Client: Which surface of the target does this nanobody cover? The target is a RelE/ParE family toxin from a type II toxin-antitoxin system of Flavobacteriaceae.

Target sequence: MIAILWTNRARNDYWQNISYLEEKWTLKEVYHFMDKVEAFLDLLANGNLAFKTTNYKFVYEVPVTKHVSLFYKVASDNSIELLRFWNSYQDPEKFTL

Starting nanobody: QVQLVESGGGLVQAGGSLRLSCAASRSLNRGWIMGWYRQAPGKQRELVADIFSKYLAFYADSVKGRFTIARDNAKNTAYLQMNSLKPEDTAVYYCNARNVLRTSLELWGQGTQVTVSS

Computed backbone of the complex, before any changes:
Amino acid sequence: MIAILWTNRARNDYWQNISYLEEKWTLKEVYHFMDKVEAFLDLLANGNLAFKTTNYKFVYEVPVTKHVSLFYKVASDNSIELLRFWNSYQDPEKFTL
Amino acid sequence: QVQLVESGGGLVQAGGSLRLSCAASRSLNRGWIMGWYRQAPGKQRELVADIFSKYLAFYADSVKGRFTIARDNAKNTAYLQMNSLKPEDTAVYYCNARNVLRTSLELWGQGTQVTVSS
Repeated sequence: MIAILWTNRARNDYWQNISYLEEKWTLKEVYHFMDKVEAFLDLLANGNLAFKTTNYKFVYEVPVTKHVSLFYKVASDNSIELLRFWNSYQDPEKFTL
Repeated sequence: QVQLVESGGGLVQAGGSLRLSCAASRSLNRGWIMGWYRQAPGKQRELVADIFSKYLAFYADSVKGRFTIARDNAKNTAYLQMNSLKPEDTAVYYCNARNVLRTSLELWGQGTQVTVSS
């Protein structure tokens, strides 16, 4: 299995998305988001994914939900580093890696 | 009224392993982080590891690579696998649960002693 490593920014993004969904939506949407993230991380940990490349070397983007994309990096042959959970409701000009 | 009950502590030689368990007396929903803190004599209580979901766990630098936290929601139980134990790991280990979807909701276990002899 490939190790899944979380950057501080990815952790903060994840919690911000949880807080947003709890505040503006329902607990059901919170659990749905959690399920989608876990299912995708299962695929990454099993080494079964190739997705849309970005302009950054070894950085990939995948839609987790309609409004949230995960950016991740292949850090080594047995590890993946999560970089961002970017919510499309945010200003795209503020996006950084 | 939810109680956390730790088990699995004890005396072990350096380089050995122990597995701690923390069982909740009632089902905890998915909004809870479960984890372990430890306190050695004369020291402040410190976070060892916690886990929110299968892939979202945190480890103190002092235990990274040696300890693994896991959670079984069907059994309302968290597990801490402690490998390559050192005398510095000697402490009382406390289970903790806190709800990230409701403020001020936090639970503590009674603690279980882990002693690592050289």

Consultant: It covers a mostly helical face, with an aromatic patch around Y14 and W15, an acidic stretch at D35, E38 and D42, and a strand carrying I4 and W6. All structures and binding outcomes here are predictions, with no measured affinities behind them. Numbering runs sequentially along each chain, without an antibody scheme. Swaps are always in the binder, and the residues it touches are the target's.

Client: What does Y55Q+L101D do?

Consultant: Y55, in CDR2, lies against I4, E38, L41, D42 and A45, with a hydrogen bond to D42 and a backbone one to W6. L101, in CDR3, touches E22. The variant underperforms the start in silico. The binder shifts, Q55 keeps those bonds but loses I4, E38 and A45, and D101 meets L27 near the negative E22. Reduced packing and charge repulsion may both contribute.

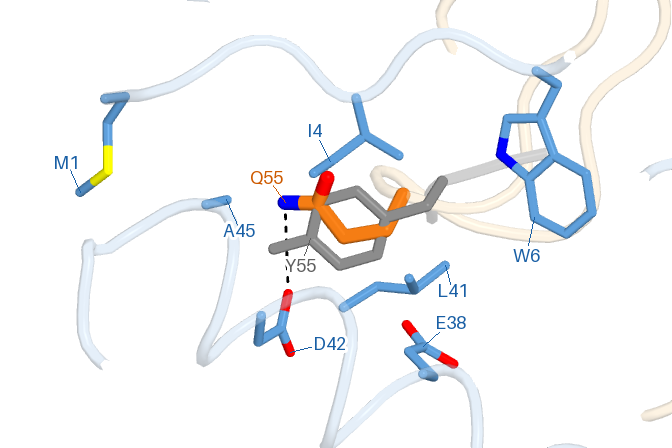
Y55Q near target I4, W6, L41 and D42, with the old side chain gray, the new one orange and target residues blue. Here and below, any dashes link polar atoms that lie close in one sampled model; the text follows the consensus of the predictions, so the two can differ.

Client: What about R30K+L56D?

Consultant: R30, in CDR1, rests on target Y31 and M34 and forms a salt bridge with D35. L56, in CDR2, nestles among W6, R11, Y14 and W15. The predicted loss against the start is large. No reliable pose emerges, but burying a carboxylate among aromatic rings is plausibly costly.

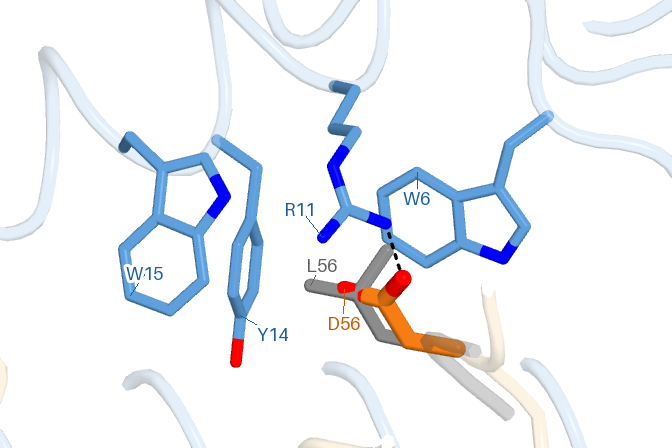
L56D with target W6, R11, Y14 and W15.

Client: And V100W+L101V, in CDR3?

Consultant: V100 touches W15, and L101 touches E22. This pair is predicted to weaken binding. W100 spreads over W15, I18, V30 and M34, and V101 meets L27, but binder L56 and A57 lose R11. The bulky ring may gain its packing at CDR2's expense.

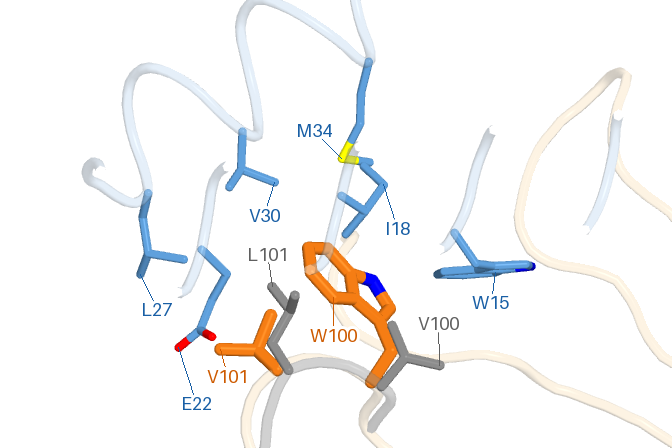
V100W+L101V with target W15, I18, E22, L27, V30 and M34.

Client: How does R30G+F58I fare?

Consultant: R30 holds target Y31, M34 and D35, while F58, in CDR2, only grazes R11. The variant is predicted to bind far worse than the start. Its placement is uncertain, though glycine would lack the side chain for arginine's packing and salt bridge.

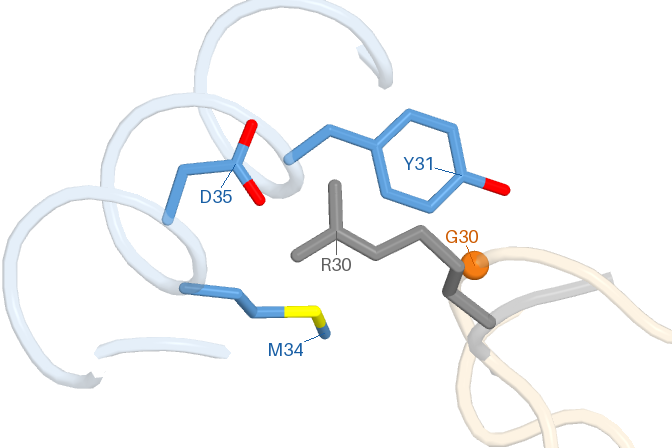
R30G with target Y31, M34 and D35.

Client: What happens with Y55N+F58L?

Consultant: Y55 spans the target's strand and acidic helix, and F58 brushes R11. The result is a large predicted loss. N55 hydrogen-bonds to W6, E38 and D42 and touches L41, but misses I4 and A45, while L58 leans on R11. Polar bonds seem a poor replacement for the ring, although F58L may share the blame.

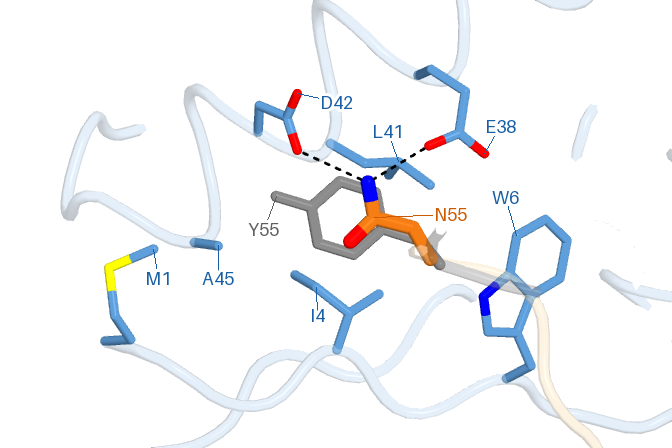
Y55N with target I4, W6, E38, L41, D42 and A45.

Client: What comes of G31V+Y55R?

Consultant: Binder G31, in CDR1, skims target Y31, and Y55 stretches between I4 and D42. The variant underperforms in silico. V31 settles against Y31 and R55 pairs with D42, but the I4 and A45 contacts go, as does binder K54's salt bridge to D42. Arginine may simply take over an existing bridge while sacrificing packing.

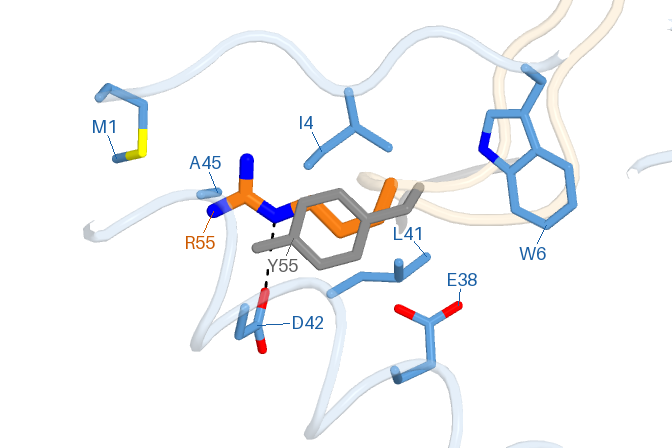
Y55R with target I4, W6, L41, D42 and A45.

Client: And R30E+L101T?

Consultant: R30 pairs with D35 and lies on target Y31 and M34, while L101 meets E22. Binding is predicted to be worse than at the start. E30 finds no lasting partner, T101 touches L27, and the binder shifts, taking its F52 off Y14 and W15. Repulsion between E30 and D35 could contribute.

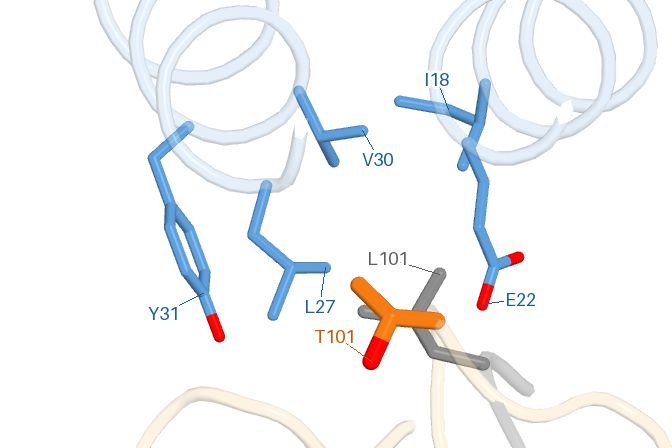
L101T with target I18, E22, L27, V30 and Y31.

Client: Does R30M+V100F change anything?

Consultant: R30 supplies the bridge to D35, and V100 sits against W15. These swaps are predicted to weaken binding greatly. With no dependable model of the complex, the lost charge and the added bulk both remain possible causes.

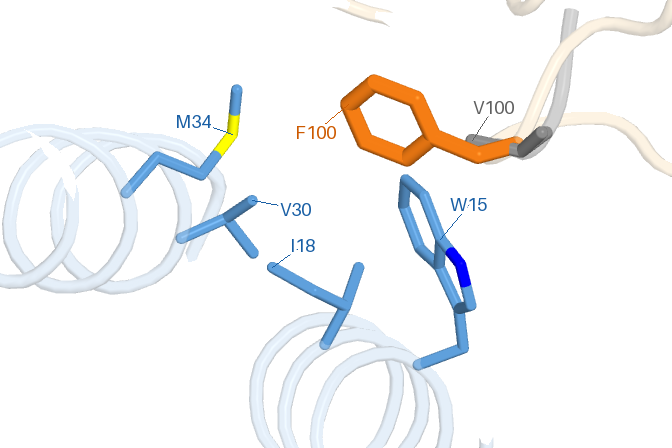
V100F with target W15, I18, V30 and M34.

Client: How about I33P+F58Y?

Consultant: I33, in CDR1, contacts W15, and F58 scarcely reaches R11. This is a predicted loss. Y58 lies against R11, but P33 has no stable contact, and binder L56 and A57 let go of R11. Proline removes a backbone hydrogen-bond donor and may disturb the neighboring loop.

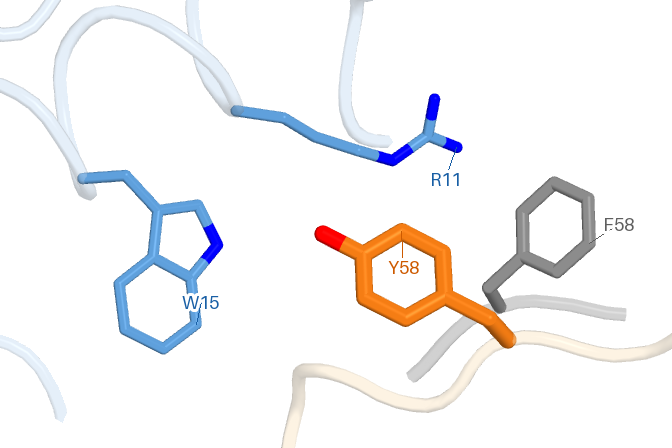
F58Y with target R11 and W15.

Client: What does R30Y+Y55H give?

Consultant: Both original residues grip the acidic helix, R30 at D35 and Y55 around D42. The variant heavily underperforms the start in silico. It cannot be placed with confidence, perhaps because two anchors change at once.

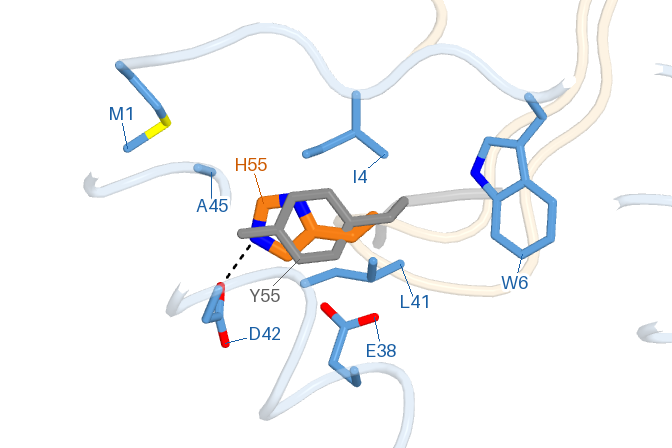
Y55H with target I4, W6, E38, L41 and D42.

Client: And G31W+Y55R?

Consultant: G31 lightly touches target Y31, and Y55 covers the patch around I4, L41 and A45. The variant is predicted to bind worse. R55 again pairs with D42 and loses I4 and A45. In a shifted pose, W31 occupies Y31 and M34 while binder R30 loses both, suggesting that the neighbors compete for one surface.

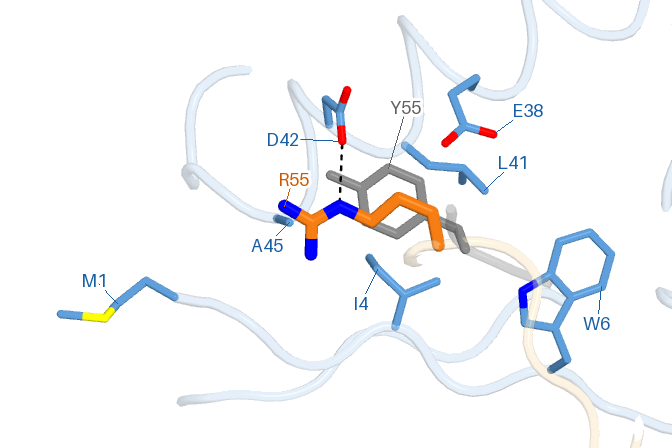
Y55R with target I4, W6, E38, L41 and D42.

Client: Where does R30S+F58Y land?

Consultant: R30 engages target Y31, M34 and D35, and F58 skims R11. It is a predicted loss, so the start remains the best design so far. S30 only brushes Y31, while Y58 behaves much like phenylalanine. Losing arginine's reach and charge is the likelier cause.

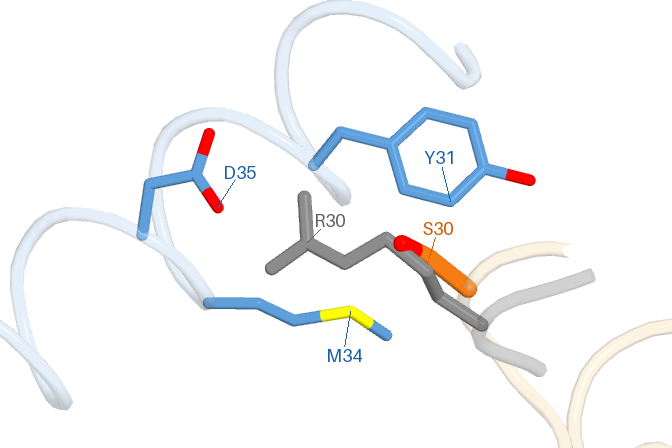
R30S with target Y31, M34 and D35.

Client: What about S53T+A57K, in CDR2?

Consultant: S53 has no consistent partner, and A57 makes a backbone hydrogen bond to R11. The variant outperforms the start in silico, and both swaps carry forward. T53 just grazes Y14 and K57 keeps the backbone bond, so the contacts do not explain the gain.

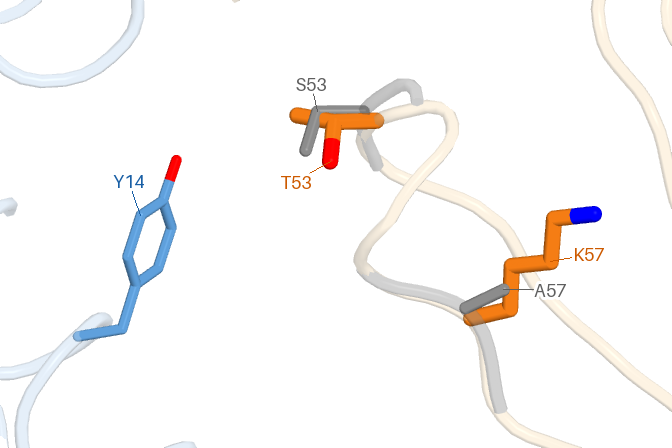
S53T+A57K with target Y14.

Client: How does G31L+N99H fare on that background?

Consultant: G31 hardly meets target Y31, and N99, in CDR3, has no regular contact. The pair is predicted to strengthen binding and joins the best design so far. L31 reaches L27 and V30, while H99 remains unengaged. Binder F52 adds I18, and L101 adds I18 and S19, although I33 loses W15, and L56 and K57 lose R11. Broader hydrophobic coverage probably helps, but neither swap is tested alone.

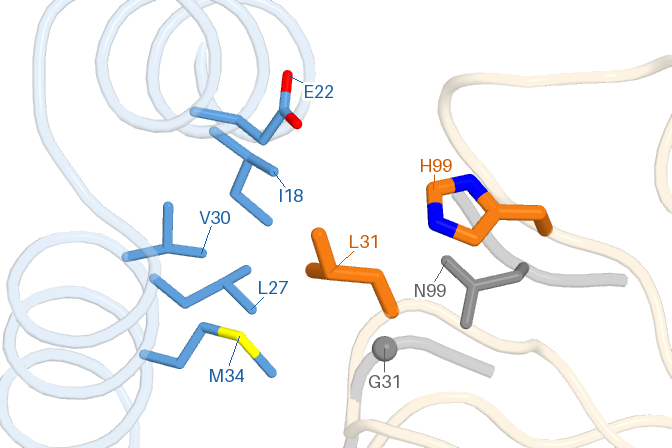
G31L+N99H with target I18, E22, L27, V30 and M34.

Client: And K54E+F58D?

Consultant: K54, in CDR2, lies on E38 and forms a salt bridge with D42, while F58 now has no steady partner. This is a predicted gain over the best design so far, and both swaps stay. D58 forms a salt bridge with R11, and E54 makes a backbone hydrogen bond to E38. Binder T53 also bonds to E38, and I33 regains W15. Together these may outweigh the lost lysine bridge.

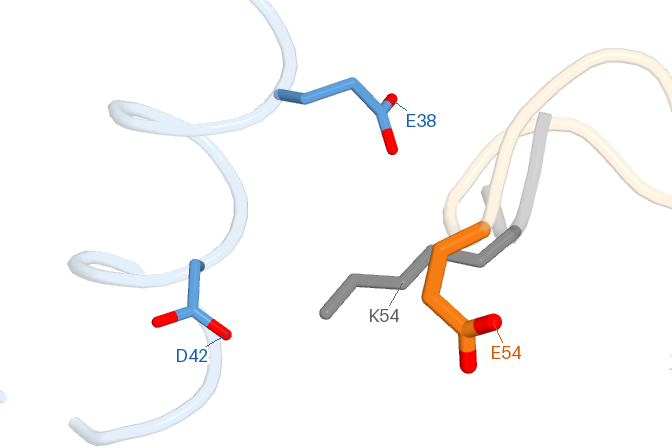
K54E with target E38 and D42.

Client: What happens with T53S+E54K?

Consultant: T53 and E54 both hydrogen-bond to E38. Predicted binding is about unchanged, so the swaps are not kept. S53 barely reaches E38, while K54 recovers its packing there and its bridge to D42. The arrangements seem interchangeable, which hints that D58, present in both, matters to the preceding gain.

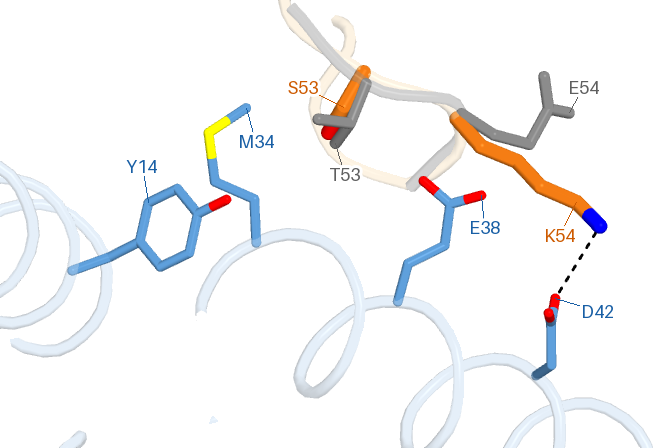
T53S+E54K with target Y14, M34, E38 and D42.

Client: What does R30K+L56G do?

Consultant: R30 holds target Y31, M34 and D35, and L56 sits among W6, Y14 and W15. The variant is predicted to bind far worse than the best design so far. K30 preserves the packing and salt bridge, though not a backbone bond to Y31. G56 merely brushes W6, while binder L31 loses L27 and V30, and Y55 loses I4. The emptied aromatic pocket is the stronger suspect.

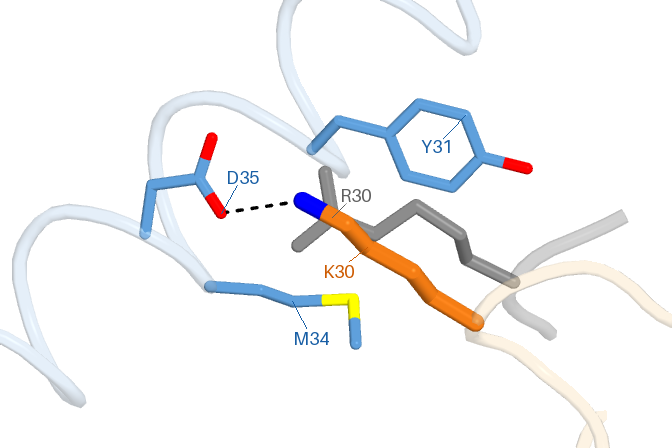
R30K with target Y31, M34 and D35.

Client: And F52V+L56I?

Consultant: F52, in CDR2, presses against Y14, W15, I18 and M34, alongside L56 on W6, Y14 and W15. The predicted loss is large, and neither swap is kept. No trustworthy pose results, but these side chains, both branched near the backbone, may fit the aromatic patch poorly despite being hydrophobic.

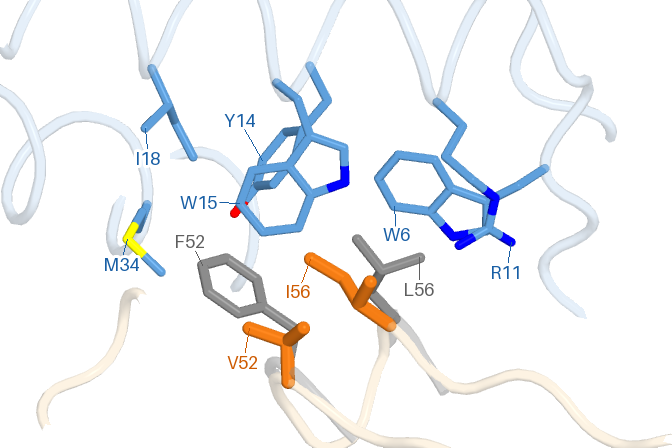
F52V+L56I with target W6, Y14, W15, I18 and M34.

Client: Which design is best overall?

Consultant: The one carrying G31L+S53T+K54E+A57K+F58D+N99H. It is predicted to bind far better than the start, with a confidently modelled interface.

Final sequence: QVQLVESGGGLVQAGGSLRLSCAASRSLNRLWIMGWYRQAPGKQRELVADIFTEYLKDYADSVKGRFTIARDNAKNTAYLQMNSLKPEDTAVYYCNARHVLRTSLELWGQGTQVTVSS

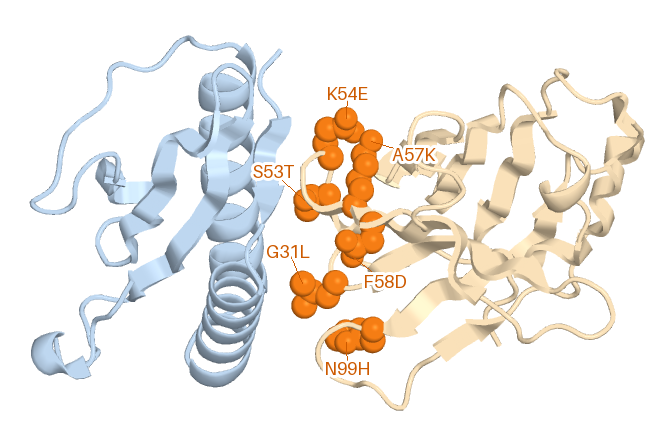
The whole final complex, with the target pale blue, the binder pale orange and side chains that differ from the start as orange spheres.

Client: What does this target want from a binder?

Consultant: The predictions favor a closely fitted hydrophobic center, with the binder's aromatic F52 and aliphatic L56 on target Y14 and W15, supported by I33 and V100. Along the acidic helix, they favor a long positive side chain at binder position 30 for D35, and tyrosine at 55 to combine packing with hydrogen bonding.

At the edges, they favor leucine at binder position 31 for L27 and V30, leucine at 101 for I18, S19 and E22, and an acid at 58 facing R11. Positions 53 and 54 accept either threonine with glutamate or serine with lysine.

Because the swaps come in pairs, these individual preferences are inferences. The predictions argue against shrinking or charging the hydrophobic center, replacing Y55, removing the positive charge at 30, placing an acid beside target E22, or adding bulky rings that cost contacts elsewhere.